A tryptophan on a loop, with other aromatic side chains on the loops and strands around it, marks this site on PHLOEM PROTEIN 2-LIKE A9-like, a protein from the Cucurbitaceae. The binder is a minibinder of 64 residues. Every structure and every change in binding described here comes from a computer model, and none is measured.

The target sequence, which may be one domain of the protein: MVGFFYSSPHFNGNPKAIEKAKNQKVIIYPKGFTITWGNDKRYWRFPRQSRNLKESSAAAELLQVSWLEVTCWTDNVEIGKSYKVGFNVSMTAAAFGWKGCEVYIMAKIGKAGKFVYKKMCLDGKASDGQTKFNMPEDNLIITVKPPSTSPGDNRLYFGMYEVWSGKWKGGLKIHHAFVEKVGN

The starting binder: MRRVAIALPPGSPFEVVERDGEEYARFEVDGVEIDAPLSEAIRKAKQLAQQHGLELRIIEFDED

The predicted pose of the binder on its target:
């Protein structure tokens, strides 16, 4: 039986895995991420399937990859407003491969939009499996601009990327992504 | 500066280098080394992805 292995090695996020929190903050849980290699248990460990989509205690755990790509999107943004985007993560005792390795957090408005970005290195972060921090630490802000020529794709796309080094790396837990309106 | 990353799954990102103002990609498939201008390398990678039932991944953006 040729082709029985056609299931995608990538995890496709469920758009219902979101929560609208106070102060117009959107939380995206791991079952809402799109993760390259995310369905390959050699590379990623995911929260158990039998739990709800918004389980806050679960994390997507990176075991190892050379191509790190985790993406999210949301329609819960307003034209003309600015948003801070990122990921809440921790490093495990098994963390490796991050020395000299810059991870990019990149965001755009609309599928054809241009990226804004921040980068950071994860080497030197506490690797105790418990200390959580945000990526990027110095905030990535994106403004939702009105469409110039067509009614619009104003969807906010963002992700974390390390796809250039060819280095294998792992020991990262991703607890959730966030989109938070900036200002009062 | 334009950043480009290309891979066929899994774990095989192409090495992208600049020579004399032109981008080249270097990669190995089935024991064959390819070192070609970026557009030619992408075309060959698309053919290999189709042949093997794989998904070609390309990320590019303009970095300041």
């Amino acid at each position: 039986m040729v082709g029985f292995f056609y299931s995608s090695p990538h995890f496709n996020g469920n758009p219902k895995a979101i929560e609208k929190a106070k102060n117009q903050k959107v939380i995206i849980y791991p079952k809402g991420f799109t993760i390259t290699w995310g369905n390959d248990k050699r590379y990623w460990r995911f929260p158990r399937q039998s739990r709800n989509l918004k389980e806050s205690s679960a994390a997507a755990e990176l075991l190892q990859v050379s191509w790190l790509e985790v993406t999210c999107w949301t329609d819960n943004v307003e034209i003309g407003k600015s948003y801070k985007v990122g990921f809440n993560v921790s490093m495990t005792a098994a963390a490796f491969g991050w020395k000299g390795c810059e991870v990019y957090i990149m965001a755009k408005i609309g599928k054809a939009g241009k990226f804004v970005y921040k980068k950071m290195c994860l080497d030197g972060k506490a690797s105790d499996g418990q200390t959580k921090f945000n990526m990027p630490e110095d905030n990535l802000i994106i403004t939702v601009k009105p469409p110039s020529t067509s009614p619009g794709d104003n969807r906010l796309y963002f992700g974390m990327y390390e796809v250039w080094s060819g280095k294998w790396k792992g020991g990262l837990k991703i607890h959730h992504a966030f989109v938070e309106k900036v200002g009062n | 500066m334009r950043r480009v990353a290309i891979a066929l799954p899994p774990g095989s990102p192409f090495e992208v280098v600049e020579r004399d103002g032109e981008e080249y990609a270097r990669f190995e498939v089935d024991g064959v080394e390819i070192d070609a201008p970026l557009s030619e390398a992408i075309r060959k990678a698309k053919q290999l992805a189709q042949q093997h039932g794989l998904e070609l991944r390309i990320i590019e953006f303009d970095e300041d």

The tryptophan is the target's W67. In the starting model, the binder's A5, A7, R57 and I59 rest against it, while the binder's F61 and E63 lie over the target's Y104 and Y117. Mutations always refer to the binder. Each design is made from, and compared with, the best design so far, called the reference.

## Design 1: V32K

What is the expected effect of V32K on binding? It is expected to diminish binding, and the reference stays.

The binder's V32, on its fifth strand, has no steady contact with the target, yet with lysine there the model cannot place the binder with confidence. The contacts do not explain this. Valine suits strands well, so a long, charged replacement may disturb the binder's own fold.

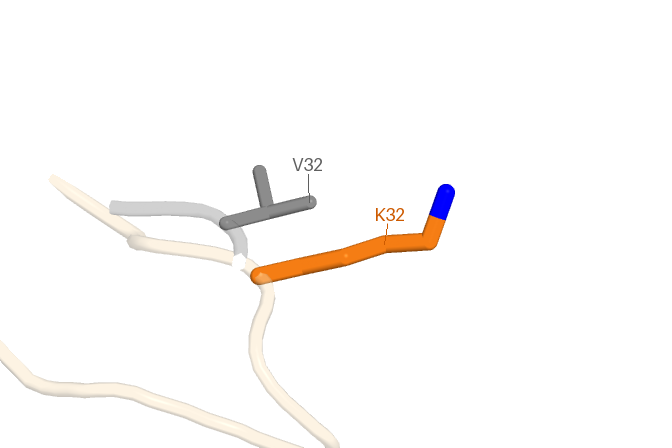
V32K laid onto the earlier design's pose, with the old side chain gray and the new one orange; target residues, blue in the close-ups, are too distant to be drawn here. The close-ups each come from a single predicted structure, whose polar contacts are dashed; the text follows the consensus of the predictions, so the two can differ.

## Design 2: R57W

Would you keep the R57W variant or drop it? Drop it, since predicted binding suffers.

On the binder's sixth strand, R57 hydrogen-bonds to the target's T36, lies against W67 and forms a salt bridge with E69. Arginine can do all this because it carries a positive, hydrogen-bonding tip on a long, flexible stem. Tryptophan offers a broad surface but no charge to pair with the glutamate, which may be why no reliable pose emerges.

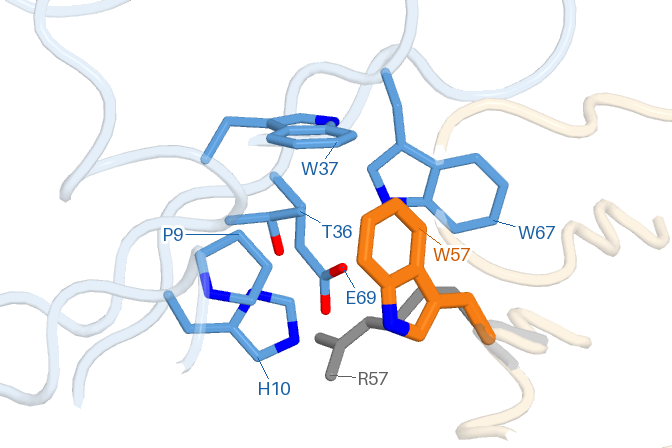
R57W with the target's H10, T36, W37, W67 and E69.

## Design 3: E63M

What consequence does E63M have for binding to the target? Predicted binding becomes stronger, and this design becomes the reference.

The binder's E63, late in the sixth strand, touches the target's Y104 and Y117, hydrogen-bonds to Y104 and forms a salt bridge with K119. Methionine gives up the polar bonds, stays against both tyrosines and also reaches the target's M106. Nearby, the binder's F61 moves from those tyrosines toward the target's Y161 and V163, and its I59 trades V163 for E69.

The likely lesson is that a flexible, nonpolar side chain suits this aromatic and sulfur-containing patch better than a carboxylate, which is costly to draw out of water even when it finds a partner.

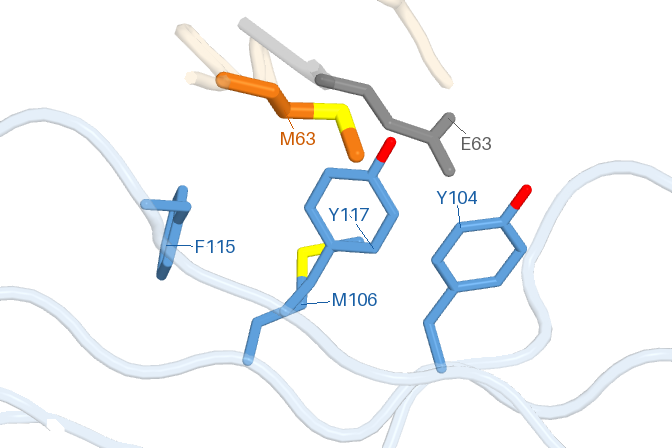
E63M, with the old binder laid onto the new pose, beside the target's Y104, M106, F115 and Y117.

## Design 4: M1R, A7Y, R57Y, D64A

Which direction does affinity move with M1R, A7Y, R57Y and D64A together? The prediction is downward, so none is carried forward.

The binder's R1 gains a hydrogen bond to the target's Y117, and its Y7 lies on W67 as the alanine did. Its Y57 spreads over the target's H10, T36, W37 and W67 and hydrogen-bonds to H10, but the hydrogen bond to T36 and the salt bridge with E69 are gone. The binder's A64 keeps a backbone bond to the target's F115 while losing touch with K114.

No single mutation can be blamed, though the result fits design 2 in suggesting that a ring at position 57 does not make up for arginine's charge.

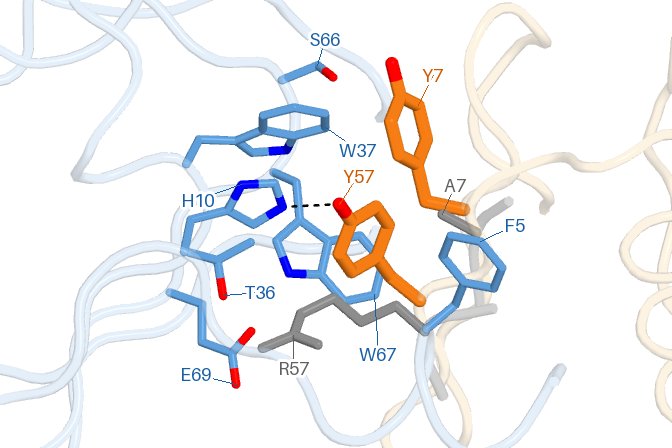
R57Y and A7Y with the target's H10, T36, W37, W67 and E69.

## Design 5: R3K, P10E, R26Y, Q51E

If the variant with R3K, P10E, R26Y and Q51E were made, would it lose grip on the target? Yes, its grip is predicted to loosen greatly, and the reference is unchanged.

In the reference, the binder's R3, on the first strand, hydrogen-bonds to the target's Y104 and rests on W164. The binder's loop residue P10 only grazes the target's W37, and its R26 and Q51 make no lasting contact. The variant has no dependable pose, so the damage cannot be traced to any one mutation.

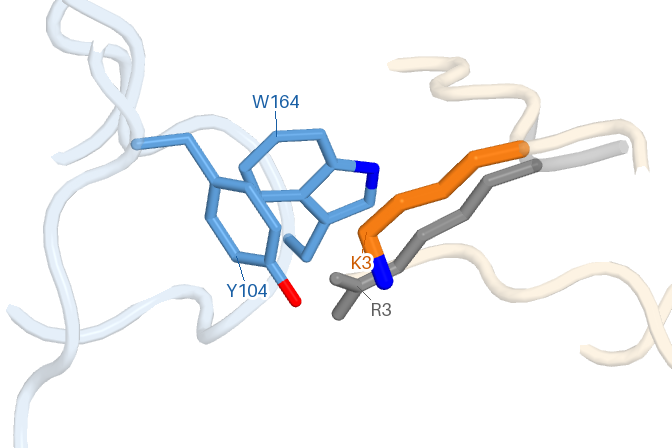
R3K with the target's Y104 and W164.

## Design 6: A7R, P9V, P10N, F61L

Should the combination of A7R, P9V, P10N and F61L be avoided? Yes, predicted binding drops, and the reference holds.

The binder's R7 stays on the target's W67 and adds a hydrogen bond to S66, but replacing the two loop prolines removes most of their contact with the target's W37. The binder's L61 still touches the target's M106, F115 and W164, while exchanging Y161 and V163 for Y104 and Y117. The whole pose shifts, and the binder's P13 leaves the target's W67, V163 and G166. A looser loop or the smaller side chain at 61 could be responsible, but this design cannot separate them.

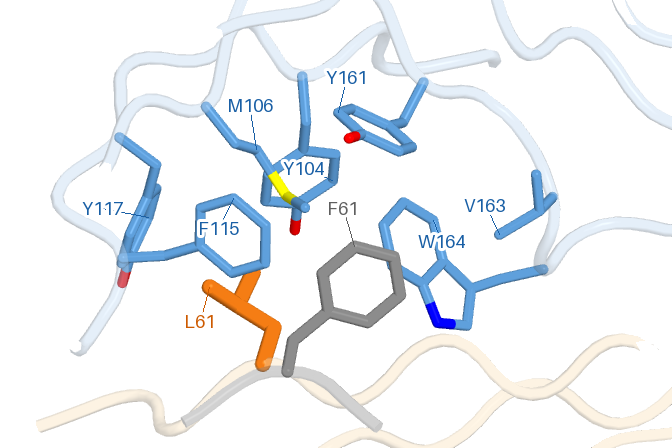
F61L with the target's Y104, M106, F115, Y117, Y161, V163 and W164.

## Design 7: P13Y

What effect on binding is expected from P13Y? It is expected to enhance binding, and the new reference carries Y13 along with M63.

The binder's P13, on the second strand, touches the target's W67, V163 and G166. Tyrosine keeps these contacts and extends to the target's S66 and W164, hydrogen-bonding to S66 and to the backbone of both S66 and W67. Elsewhere, the binder's P9 meets the target's W67, its P10 meets W168, and its E55 meets W37.

Tyrosine probably fits because it serves both needs of this spot, with a ring to span two target loops and a hydroxyl to engage their polar groups.

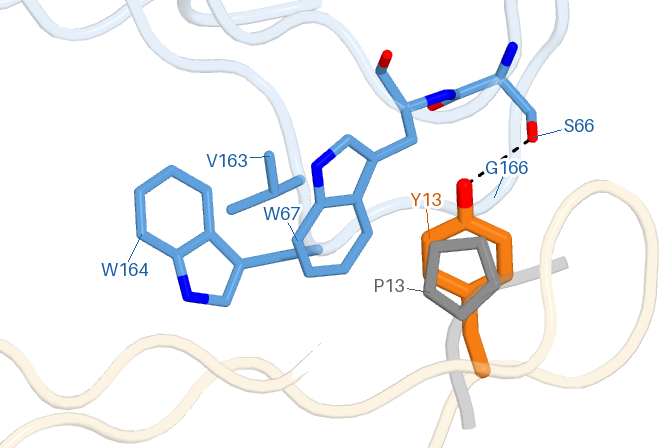
P13Y with the target's S66, W67, V163, W164 and G166.

## Design 8: R3K, V4I, Y13R, M63E

Is the variant with R3K, V4I, Y13R and M63E one to keep or to drop? Drop it, because predicted binding suffers badly.

The binder's R13 only brushes the target's W164 and G166, with none of the tyrosine's hydrogen bonds. Its E63 regains the bonds to the target's Y104 and K119 but leaves M106. Its K3 rests on the target's Y104 and W164 without arginine's hydrogen bond, and I4, like valine, scarcely reaches W164. Giving up Y13 and M63, each a gain on its own, is the likeliest cause.

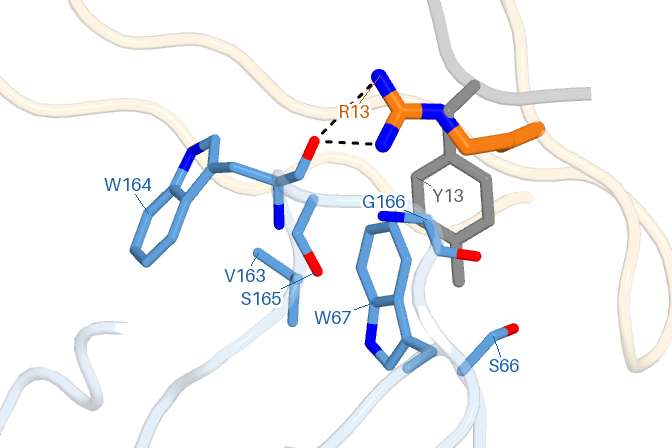
Y13R with the target's S66, W67, V163, W164 and G166.

## Design 9: E55D

What does E55D do to binding? Predicted binding becomes much weaker, so the reference keeps E55.

From its loop, the binder's E55 hydrogen-bonds to the target's H10 and lies against H10 and W37. Aspartate, one carbon shorter, retains the hydrogen bond but loses the packing. The binder's Y13 also loses its hold on the target's S66 backbone and V163, and its P9 leaves W67. With the charge unchanged, reach appears to be what matters: keeping the bond with a shorter side chain may pull the binder slightly out of place.

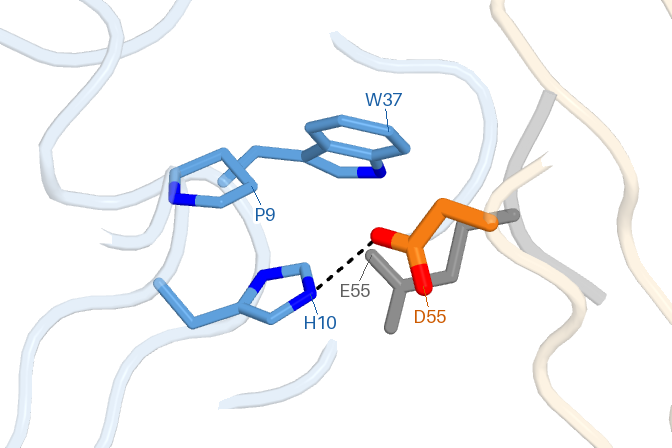
E55D with the target's P9, H10 and W37.

## Design 10: R3Q, R57Y, F61I, D62N

Which way does affinity go with R3Q, R57Y, F61I and D62N? Computed affinity goes steeply downward, and the reference remains.

All four mutations alter interface residues. Besides removing the binder's R3 and R57, they replace its F61, which nestles among the target's M106, F115, Y161, V163 and W164, and its D62, which touches K114 and bonds backbone to backbone with F115. The model finds no trustworthy placement. Losing the salt bridge and the phenyl ring together is a plausible cause, but neither is isolated.

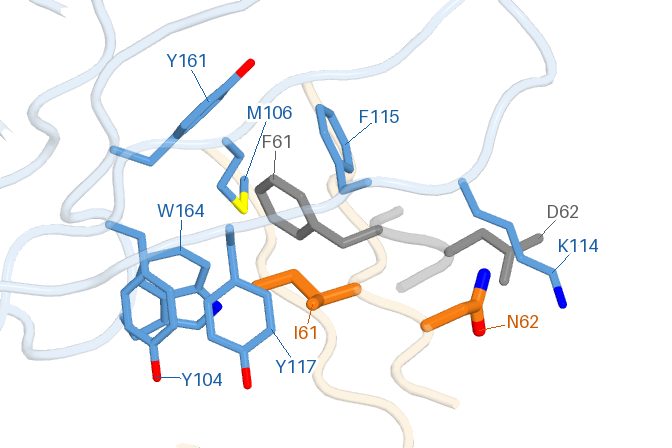
F61I and D62N with the target's M106, K114, F115, Y161 and W164.

## Design 11: P9E

Would a P9E variant lose grip on the target? Yes, the model has its grip loosening, and the proline stays.

The binder's P9 sits against the target's W67. Glutamate instead touches the target's W37 and hydrogen-bonds to S66, while the binder's neighbouring P10 loses W168. Proline stiffens a loop and stacks well on aromatic rings, and the new hydrogen bond apparently does not repay that loss.

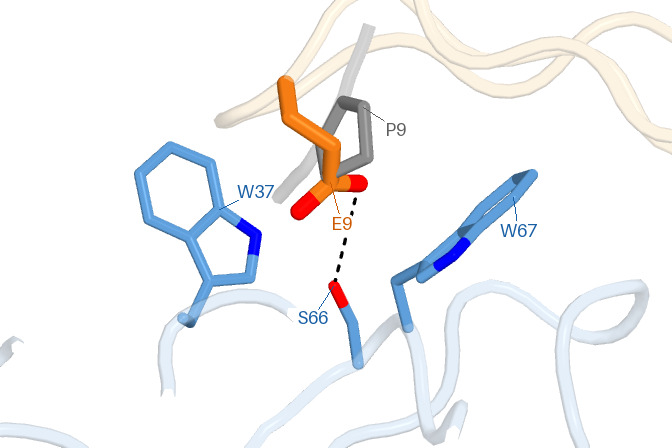
P9E with the target's W37, S66 and W67.

## Design 12: Y13P, R26H, V32E, M63E

Should Y13P, R26H, V32E and M63E, taken together, be avoided? Yes, predicted binding falls sharply, and the reference stands.

The binder's P13 touches only the target's W67 and G166, without hydrogen bonds, and its E63 again trades the target's M106 for polar bonds to Y104 and K119. Positions 26 and 32 of the binder have no steady target contact before or after. Reversing designs 3 and 7 could account for the fall, although effects on the binder's fold cannot be excluded.

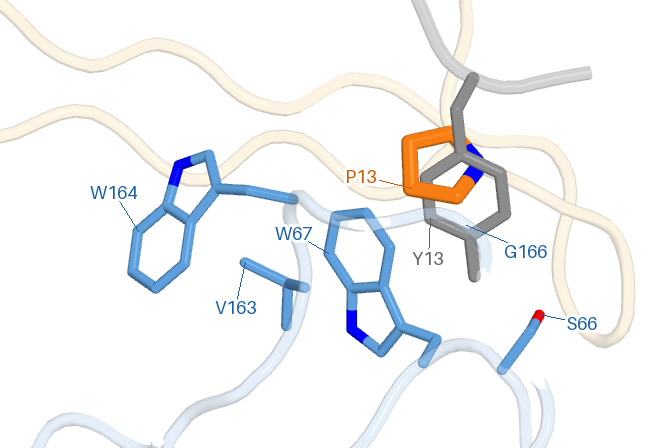
Y13P with the target's S66, W67, V163, W164 and G166.

## Design 13: M63S

How is M63S expected to affect binding? It is expected to diminish binding severely, so M63 is retained.

In the reference, the binder's M63 lies on the target's M106 and Y117. With serine, the pose becomes uncertain. Serine is uncharged but short and polar, so methionine's advantage over glutamate probably comes from covering this patch with a long nonpolar side chain, beyond simply removing a charge.

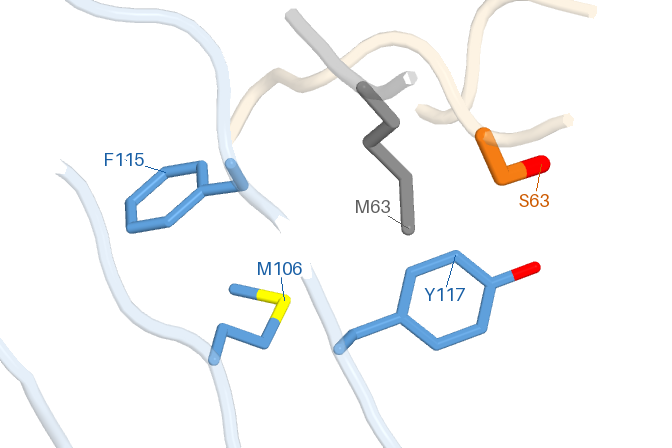
M63S with the target's M106, F115 and Y117.

## Design 14: V4I

Would you keep V4I or drop it? Either would do, as predicted binding hardly shifts. The reference keeps its valine.

The binder's V4, on the first strand, makes only glancing contact with the target's W164, and so does isoleucine. Both are branched, nonpolar residues that suit a strand, and the added carbon finds nothing new on the target.

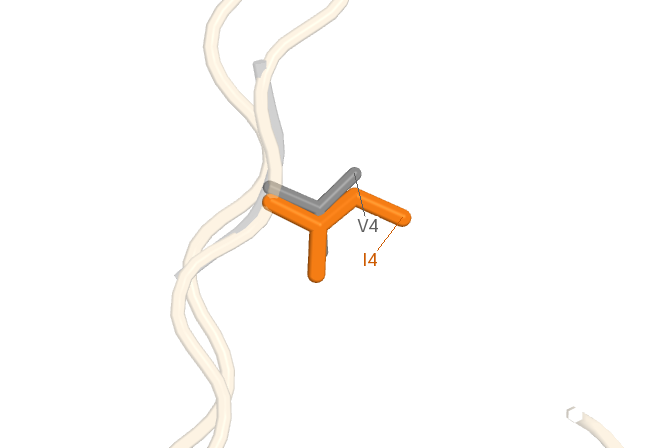
V4I, with no target residue near enough to be drawn.

## Design 15: R3K, V4I, I34V, D64Y

What follows for binding from R3K, V4I, I34V and D64Y? Predicted binding becomes stronger, and all four mutations enter the reference.

At the binder's tail, D64 touches the target's K114 and makes a backbone bond with F115. Tyrosine keeps both and also lies against F115 and V116. The binder's K3 rests on the target's Y104 and W164 but lacks the hydrogen bond to Y104, its I4 gains a backbone hydrogen bond with W164, and its M1 settles on Y117. Position 34 stays out of steady contact.

The broader surface of Y64 is an attractive explanation, especially as V4I alone is neutral, but D64Y is never tested alone and the credit belongs to the set. The presence of R3K here also shows that it need not be harmful, despite designs 5 and 8.

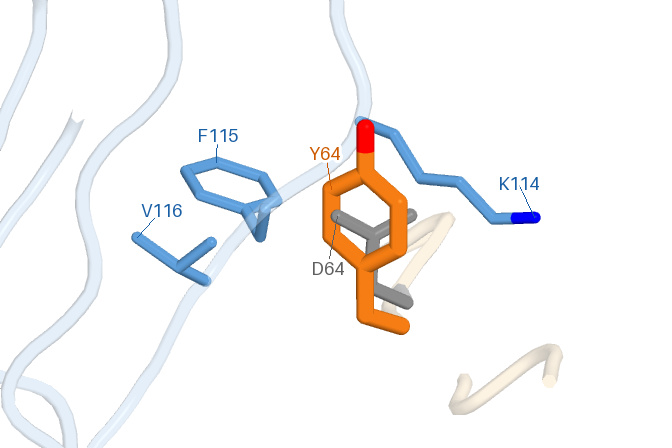
D64Y with the target's K114, F115 and V116.

## What the target asks of a binder

Design 15 is the best overall. It carries R3K, V4I, P13Y, I34V, E63M and D64Y, has a confidently modelled interface, and is predicted to bind far better than the starting binder.

Its sequence: MRKIAIALPPGSYFEVVERDGEEYARFEVDGVEVDAPLSEAIRKAKQLAQQHGLELRIIEFDMY

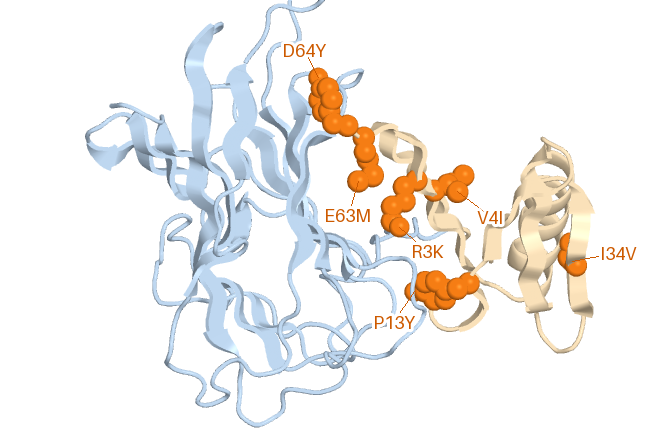
The whole final complex, with the target pale blue, the binder pale orange and the side chains that differ from the start shown as orange spheres.

The predictions favor a binder that covers the target's aromatic surface and meets its polar groups with side chains of the right reach. Single mutations give the clearest evidence. Binder position 13 favors tyrosine, packed between the target's W67 and W164 loops and hydrogen-bonded around S66. Position 63 favors a long nonpolar side chain, methionine, against the target's M106 and Y117. Position 57 favors arginine, paired with the target's E69, position 55 a full-length glutamate reaching H10 and W37, and position 9 a proline beside W67.

With less direct support, the predictions favor keeping the binder's A5, A7 and I59 against the target's W67, its F61 in the hydrophobic patch around M106 and W164, and a tyrosine at 64 along K114 to V116. They count against aromatic replacements for R57, shortening E55, glutamate at 9, glutamate or serine at 63, and lysine at 32, even though that last position makes no steady contact with the target.